The target is the C2 domain of mouse RasGAP-activating-like protein 1: VQGEVCLDVKLLEDARGRCLRCHVRQARDLAPRDISGTSDPFARVFWGNHSLETSTIKKTRFPHWDEVLELREAPGTTSPLRVELWDWDMVGKNDFLGMVEFTPQTLQQKPPNGWF

The starting binder is a nanobody of 119 residues: QLQLVESGGGLVQPGGSLRLSCEASGSTISDYVIAWYRQAPGKQRELVAWINRRGITGYADSVKGRFTISRDNAKNTVYLQMNSLRPEDTAIYYCAAFGYRSGGFQQHWGKGTPVTVSS

Modelled complex:
């Protein structure tokens, strides 16, 4: 039981240093919760010792978030990008649906754009 | 608090099998997602397999059909059964526990257990 996520990632530089823009478009074929037969997915994007989350879309295995998350790297670090998929839980015990990681070299040379 | 200790690594011939264990102490693993990662020399640490709190699993494409992750909450232990081993599976294998708890997202790592696959 394994899903895929559609991402478009860009590295940008401005007056404050480096910024990663992660467009979390959608996911497909996410694992269902046994009781509901669906999931309440959100994505967590971690880069540069910071993380941001998309909104949660309830009752779907095929979420369309179409959200742009911007993260700033801590000075003096070179970090991989990690995008995690989670099944939201009302009492905070969210459960893991999968993740993808991209090396710093990949982010520089061939930023991800597509399904993973 | 939560501590993870890997064991079961070693030297094995191509085509052989090993079973890695990740034994937890200081807290129960029942509330955590457990994952195995590996890191070969000169490479980034990569996800190998994961098992969530409900027993749903995922695997890297490179290991699907050869590796099986399982958990035994009563023994506070997670296992990685590695079959049909190849030289490219050579790495230090790390156990990690992560998830959402009071106080936010948490992540814990073991020290790793080396696996060498060579003739």
């Amino acid at each position: 039981v394994q899903g895929e996520v559609c991402l478009d990632v860009k590295l940008l530089e401005d007056a404050r240093g480096r910024c990663l823009r992660c467009h979390v478009r959608q996911a497909r074929d996410l694992a269902p919760r046994d009781i509901s037969g669906t999931s309440d997915p959100f994505a967590r994007v971690f880069w540069g010792n910071h993380s941001l989350e998309t909104s949660t879309i309830k009752k779907t295995r095929f979420p369309h978030w179409d959200e742009v998350l911007e993260l700033r790297e801590a000075p003096g670090t070179t970090s991989p990008l990690r995008v995690e998929l989670w099944d939201w839980d009302m009492v905070g015990k969210n459960d893991f649906l999968g993740m993808v990681e991209f090396t710093p070299q990949t982010l520089q040379q061939k930023p991800p754009n597509g399904w993973f | 608090q939560l501590q993870l200790v890997e064991s079961g690594g070693g030297l094995v011939q191509p085509g052989g099998s090993l079973r890695l264990s990740c034994e937890a102490s200081g807290s129960t693993i029942s509330d955590y997602v457990i994952a195995w990662y590996r890191q070969a020399p000169g490479k980034q640490r990569e996800l190998v397999a994961w098992i969530n709190r409900r027993g749903i699993t995922g695997y890297a494409d490179s290991v699907k059909g050869r590796f099986t992750i399982s958990r035994d909450n009563a023994k506070n232990t997670v296992y990685l059964q590695m079959n049909s081993l190849r030289p490219e599976d050579t790495a230090i294998y790390y156990c990690a526990a992560f998830g959402y708890r009071s106080g936010g997202f948490q992540q814990h790592w073991g020290k790793g257990t080396p696996v060498t696959v060579s003739s």

The site is a face of the target's β-sheet and the loops beside it. At its centre are the target's Trp86 and Phe96, both covered by the binder's Val33 and Phe98. CDR2 lies along the target strand from Asp95 to Gly98, while CDR3 reaches toward the target's Phe42, Arg44 and Glu53. Residues are numbered sequentially along each chain, not by an antibody scheme. Every structure here, and every gain, loss or neutral effect, is computed rather than measured.

The first design changes the binder's Asn52 to Ala, a probable impairment of predicted binding. In the starting complex this CDR2 asparagine rests against the target's Asp95 and hydrogen bonds both to it and to the backbone of Phe96. The variant cannot be placed reliably, but a methyl group can make neither bond, which is a likely reason for the loss.

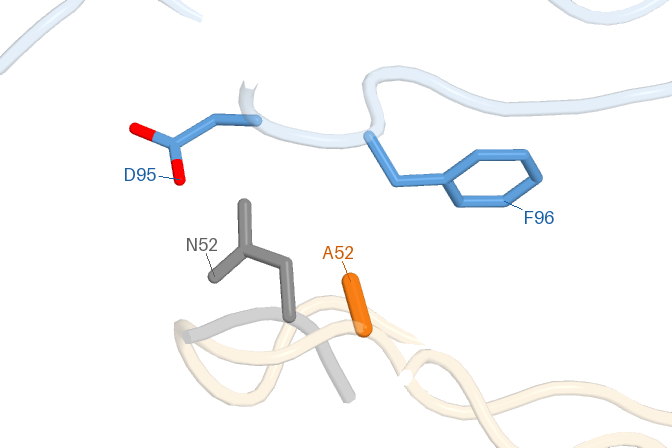
Binder Asn52 to Ala beside target Asp95 and Phe96, with the old side chain in gray, the new one in orange and target residues in blue. Only one of the repeated predictions is pictured each time, with dashes for its possible hydrogen bonds; some don't hold up in repeat predictions, and the text doesn't count them.

After a change of Trp50 to Ile, the binder is predicted to hold the target far more loosely than the starting design does. The indole, also in CDR2, lies across the target's Phe96, Leu97 and Gly98. No convincing pose emerges with isoleucine. Glycine leaves a strand's surface open to a broad ring, and a short, branched side chain presumably cannot cover it as well.

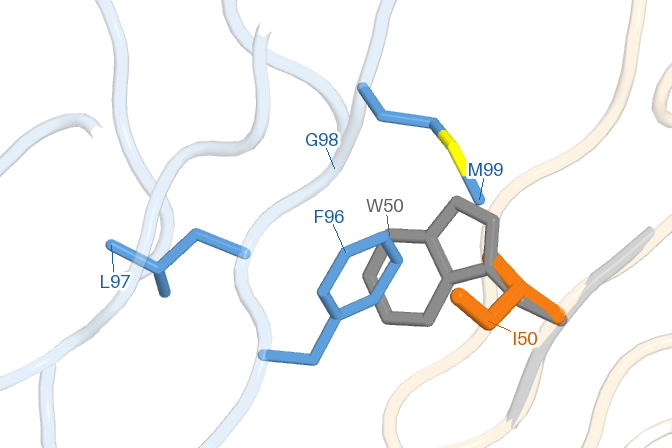
Trp50 to Ile, laid onto the earlier pose, with target Phe96, Leu97, Gly98 and Met99.

In models of the complex, the Tyr59 to Leu variant binds about as favorably as the starting design. This tyrosine at the end of CDR2 only grazes the target's Gln2, and leucine makes no lasting contact, so there seems little to gain or lose. The change is not kept.

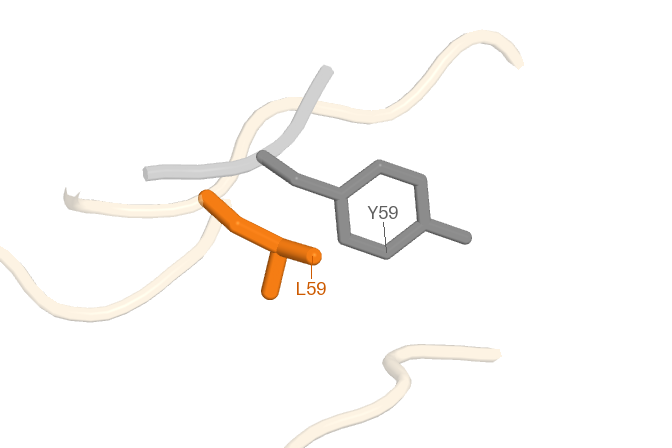
Tyr59 to Leu, with no target residue near enough to draw.

Once Phe98 to Met and Gln107 to Thr are made together, the binder is expected to bind more loosely. Both sit in CDR3, where Phe98 presses on the target's Trp86 and Phe96 and Gln107 just brushes the target's Arg82. The new contacts are uncertain, and this design alone cannot say which change carries the cost.

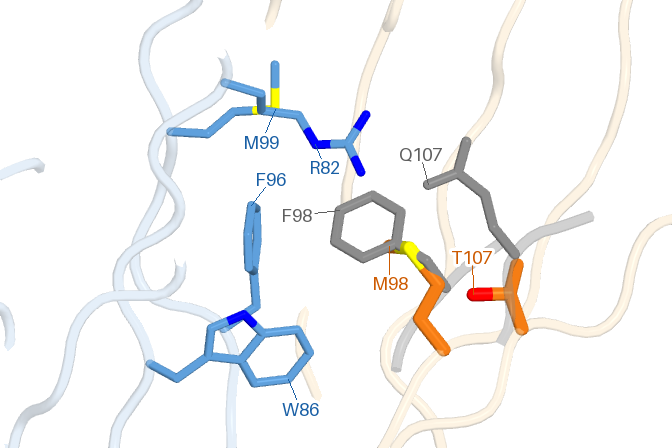
Phe98 to Met and Gln107 to Thr, with target Arg82, Trp86, Phe96 and Met99.

For Arg54 to Gly, the computed verdict is strongly destabilizing for binding. This CDR2 arginine forms salt bridges with the target's Asp87 and Asp95, and lies against the target's Arg33 despite their like charge. The variant has no dependable pose. Glycine gives up the charged side chain and makes the loop more flexible, and either could contribute.

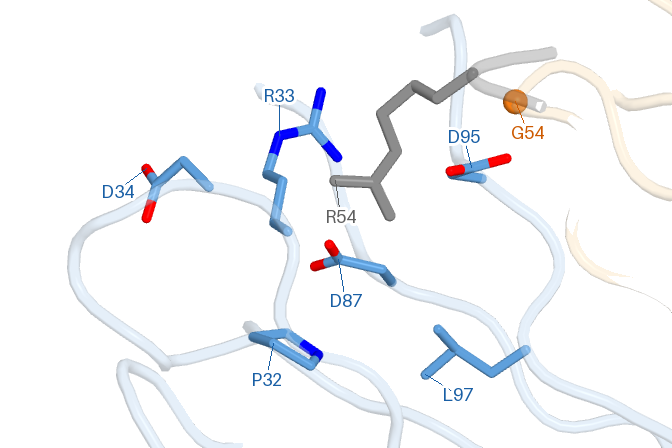
Arg54 to Gly, with target residues including Arg33, Asp87 and Asp95.

Pairing Asp31 to Asn with Tyr100 to Arg is predicted to leave the binder much less able to bind. Asp31 in CDR1 makes a salt bridge with the target's Lys93. Tyr100 in CDR3 nestles among the target's Phe42, Trp86 and Asn94 and hydrogen bonds to its Glu53. A charge pair and a fitted ring go at once, and with the new arrangement unresolved, their effects cannot be separated.

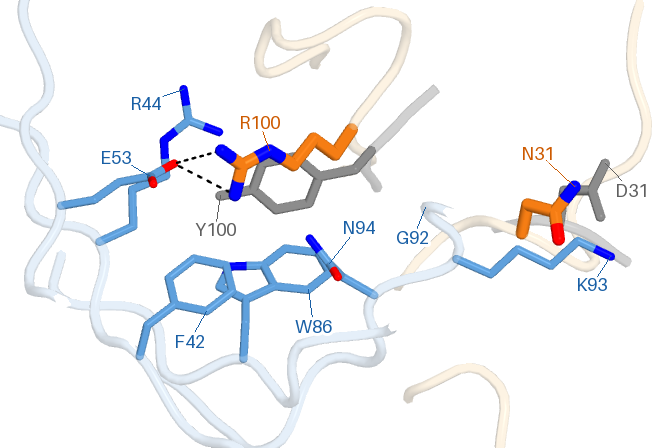
Asp31 to Asn and Tyr100 to Arg, with target residues including Phe42, Glu53, Trp86 and Lys93.

Val33 to Leu comes out as a large impairment in predicted binding. The valine, in CDR1, sits directly on the target's Trp86 and Phe96. Leucine is also hydrophobic but reaches farther, so crowding at the centre of the interface is a reasonable inference, though there is no trustworthy pose to confirm it.

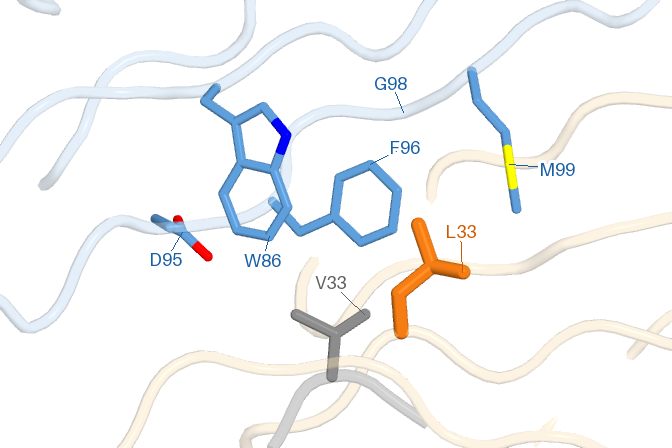
Val33 to Leu, with target residues including Trp86, Asp95 and Phe96.

After Tyr100 to Lys and Phe105 to Lys, the modelled hold on the target is far looser, and the starting design remains the best design so far. Both CDR3 rings lean on the target's Trp86, and Phe105 also meets the target's Arg44. Where the lysines settle is unclear. Together they remove aromatic surface and add positive charge near that arginine, which plausibly suits this patch poorly.

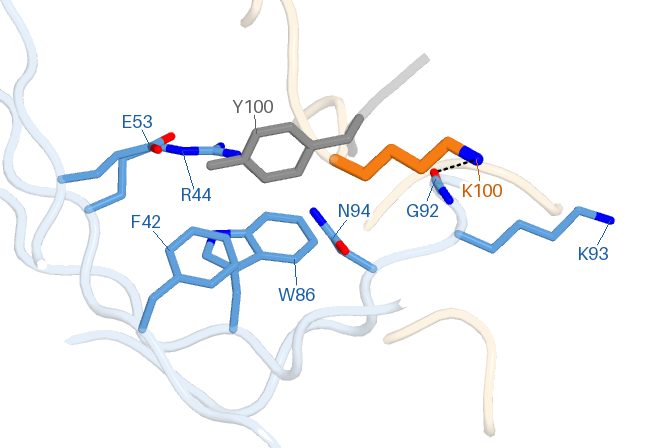
Tyr100 to Lys, with target residues including Phe42, Arg44, Glu53 and Trp86.

In the modelled complex, the Ile34 to Phe variant binds more favorably than the starting design. Neither side chain at this CDR1 position makes steady contact with the target, so the contacts do not explain the gain. An effect on the nanobody's own packing is possible. This becomes the best design so far, and Phe34 is carried forward.

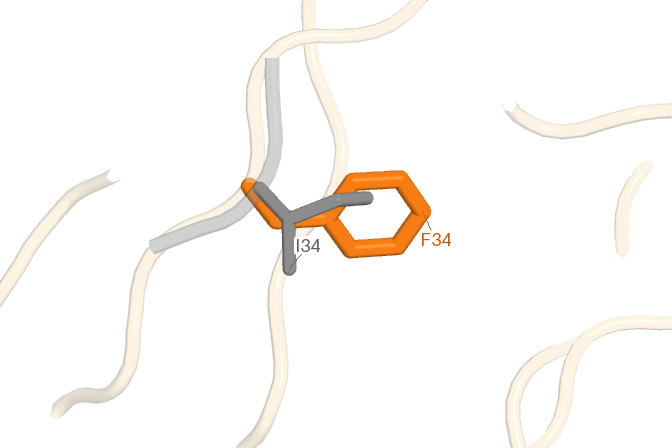
Ile34 to Phe, with no target residue close enough to show.

With Gln107 to Glu added, the binder is expected to bind more loosely than the best design so far. Glutamate turns a glancing contact with the target's Arg82 into a salt bridge, and the binder's Tyr100 and Ser102 gain backbone hydrogen bonds to the target's Asn94 and Gly92. But the binder's Phe98 loses contact with the target's Trp86 and Phe96. CDR3 appears to trade central hydrophobic packing for polar contacts that do not repay it. Gln107 stays.

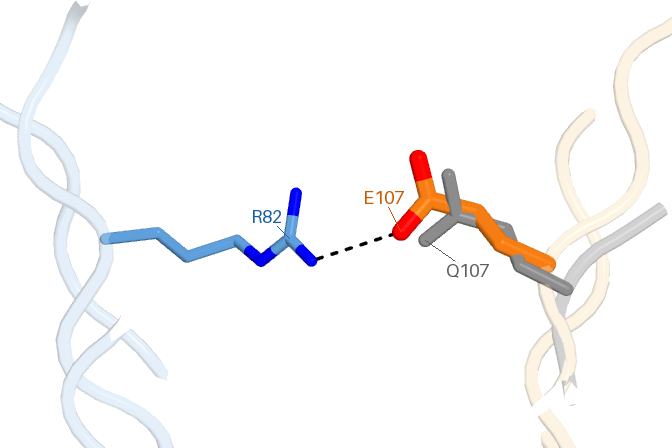
Gln107 to Glu beside target Arg82.

For Asn52 to Ser, the predicted effect on binding is strongly destabilizing. In the best design so far, the asparagine touches the target's Asp95 and Phe96 and hydrogen bonds to the latter's backbone. The serine variant finds no clear pose. Its hydroxyl can form hydrogen bonds, but may fall short of where the amide reaches.

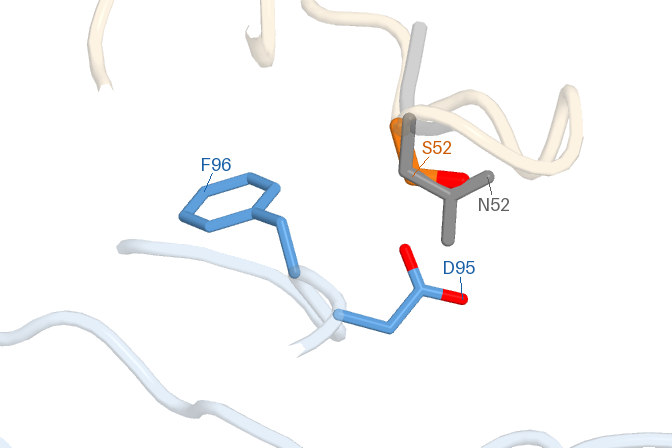
Asn52 to Ser beside target Asp95 and Phe96.

Asn52 to Tyr is expected to leave the binder far less able to bind. Again the complex is poorly defined. Tyrosine has ample reach, but its ring is probably too bulky for a spot where asparagine fits closely against the target's backbone.

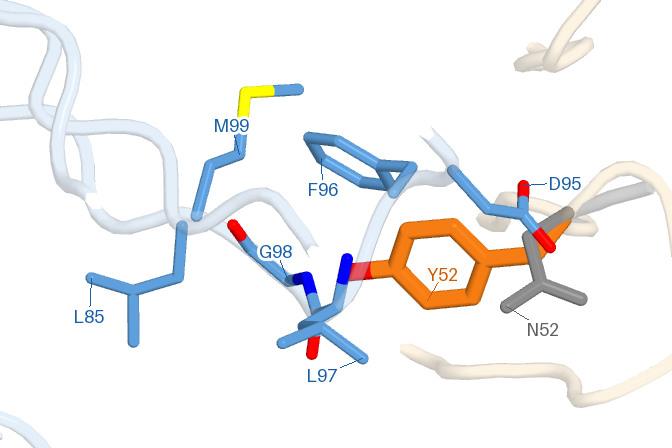
Asn52 to Tyr, laid onto the earlier pose, with target Leu85 and Asp95 through Met99.

Asn52 to Ala, now in the presence of Phe34, is a large predicted impairment, also without a reliable pose. Smaller, polar and larger replacements have all fared worse, which suggests that the target's strand at Phe96 favors asparagine's particular combination of length and hydrogen bonding.

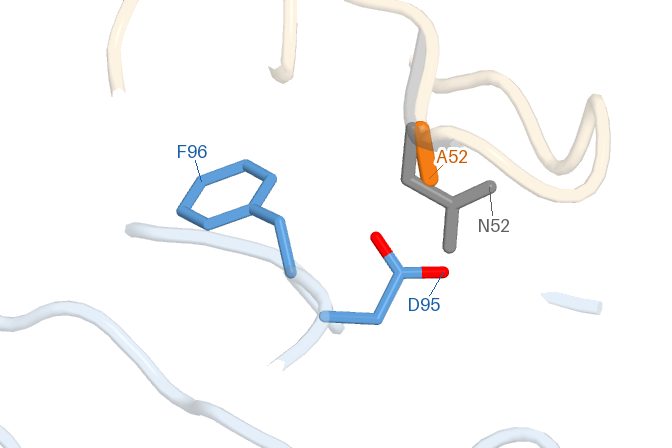
Asn52 to Ala, laid onto the earlier pose, with target Asp95 and Phe96.

After Arg54 to Phe and Gly99 to Thr, the binder is computed to hold on more loosely than the best design so far. Phenylalanine rests on the target's Asp95, but the arginine's salt bridges to Asp87 and Asp95 are gone, as are its hydrogen bonds to the target backbone at Pro32 and Arg33. The binder's Arg53 picks up a salt bridge to Asp95 while losing its bond to the target's Lys93 backbone. Thr99 in CDR3, like the glycine, only skims the target's Trp86. The lost arginine network is the likelier cause, although the pair does not isolate it.

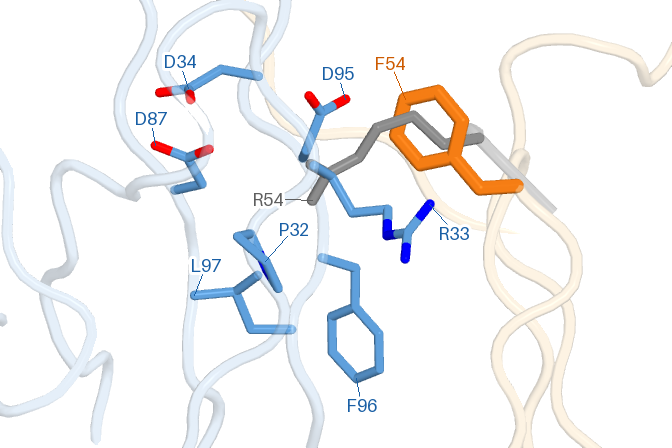
Arg54 to Phe, with target residues including Pro32, Arg33, Asp87 and Asp95.

Modelled with the target, the Phe105 to Tyr variant binds more favorably than the best design so far. The ring keeps its contacts with the target's Arg44 and Trp86, now also meets Phe46 and Glu84, and gains a hydrogen bond to that glutamate. The hydroxyl seems to find a polar partner at no cost in packing. Tyr105 is carried forward with Phe34.

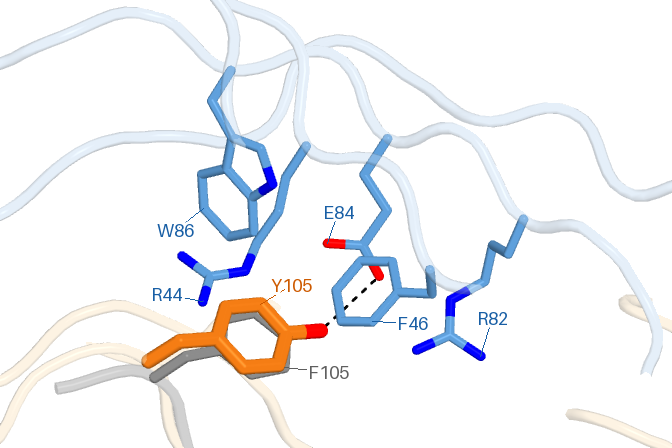
Phe105 to Tyr, with target Arg44, Phe46, Arg82, Glu84 and Trp86.

Once Phe98 to Met is made on its own, the binder is predicted to bind about as before. Methionine covers the target's Trp86 and Phe96 just as phenylalanine does, so a flexible hydrophobic chain apparently serves here. That casts suspicion on Gln107 to Thr in the earlier pair, though the background differs. The best design so far keeps Phe98.

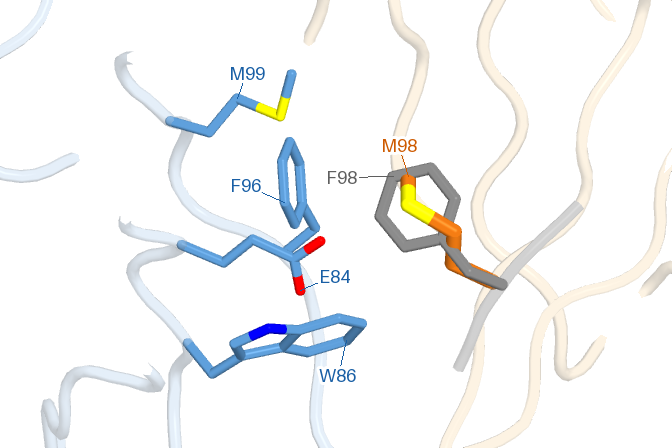
Phe98 to Met, with target Glu84, Trp86, Phe96 and Met99.

For Tyr100 to Trp, the computed verdict is a large destabilization of binding. Tryptophan still lies against the target's Phe42, Trp86 and Asn94, but lacks the tyrosine's hydrogen bonds to the target's Arg44 and Glu53. It presses on Arg44 instead, and the binder's Tyr105 loses its contact with that residue. Aromatic surface alone seems insufficient, and both the hydroxyl and the smaller ring probably matter. Tyr100 stays.

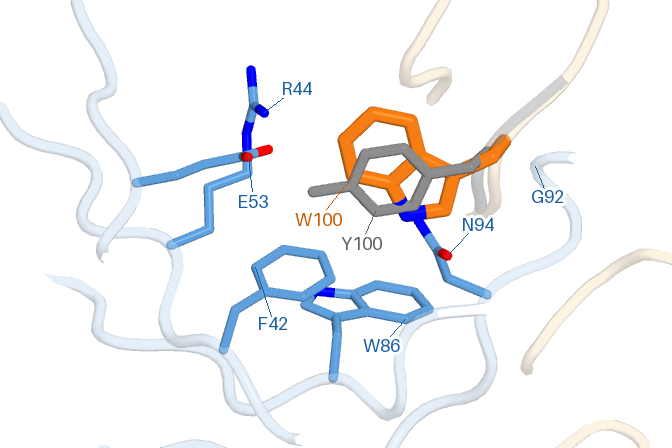
Tyr100 to Trp, with target residues including Phe42, Arg44, Glu53 and Trp86.

Combining Val33 to Ala with Phe98 to Met is predicted to leave the binder better able to bind, and both changes are kept. Alanine retains contact with the target's Phe96 but lets go of Trp86, while methionine touches both. Elsewhere, the binder's framework Tyr37 now meets the target's Met99, and its Gln107 hydrogen bonds to the target's Arg82. Since Met98 alone is neutral on this background, the gain appears to need Ala33, by itself or in concert with methionine. A smaller residue may let the surfaces settle together, which would also fit the poor result with leucine.

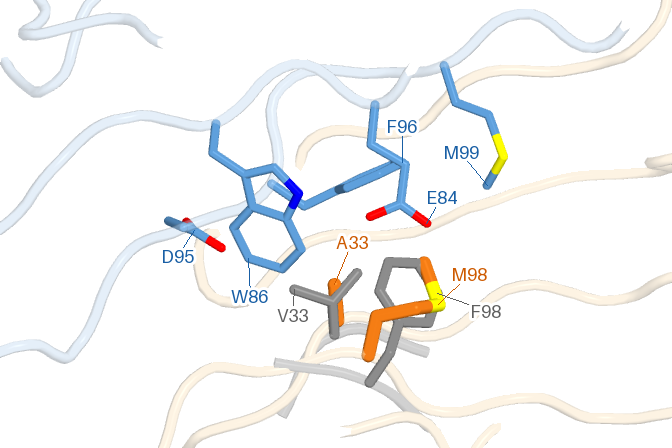
Val33 to Ala and Phe98 to Met, with target residues including Trp86, Phe96 and Met99.

The best design overall carries Val33 to Ala, Ile34 to Phe, Phe98 to Met and Phe105 to Tyr. Its interface is modelled with confidence, and it is predicted to bind far better than the start.

Its sequence is: QLQLVESGGGLVQPGGSLRLSCEASGSTISDYAFAWYRQAPGKQRELVAWINRRGITGYADSVKGRFTISRDNAKNTVYLQMNSLRPEDTAIYYCAAMGYRSGGYQQHWGKGTPVTVSS

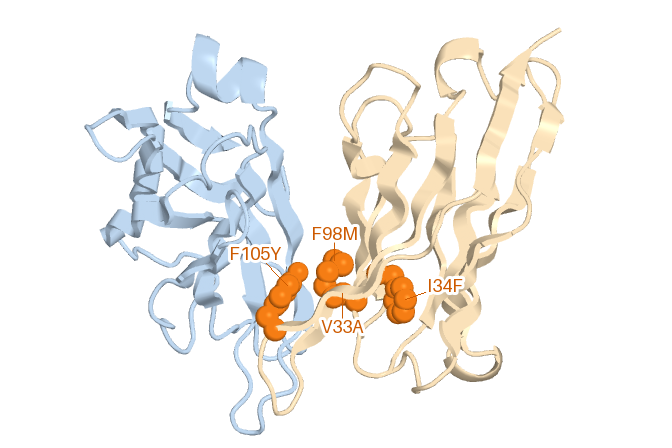
The final complex, with the target in pale blue, the binder in pale orange and the side chains that differ from the start as orange spheres.

The predictions favor a binder that covers the target's Trp86 and Phe96 without crowding them, with a small side chain at binder position 33 and a hydrophobic one at 98. Alanine with methionine is the best pairing tried. In CDR3 they favor tyrosines at 100 and 105, whose rings flank the target's Trp86 while their hydroxyls reach its Arg44, Glu53 and Glu84. In CDR2 they favor the broad ring of Trp50 over the target's strand, the amide of Asn52 against its backbone, and the positive charge of Arg54 near its Asp95. Glutamine is preferred at binder position 107, and Phe34 helps without steady contact with the target.

The changes to avoid, by the same predictions, are added bulk at binder position 33, replacement of those CDR2 residues, tryptophan at 100, and probably basic side chains in place of the CDR3 tyrosines. A new polar contact looks worthwhile on this surface when the central packing survives it, and a poor bargain when that packing is lost.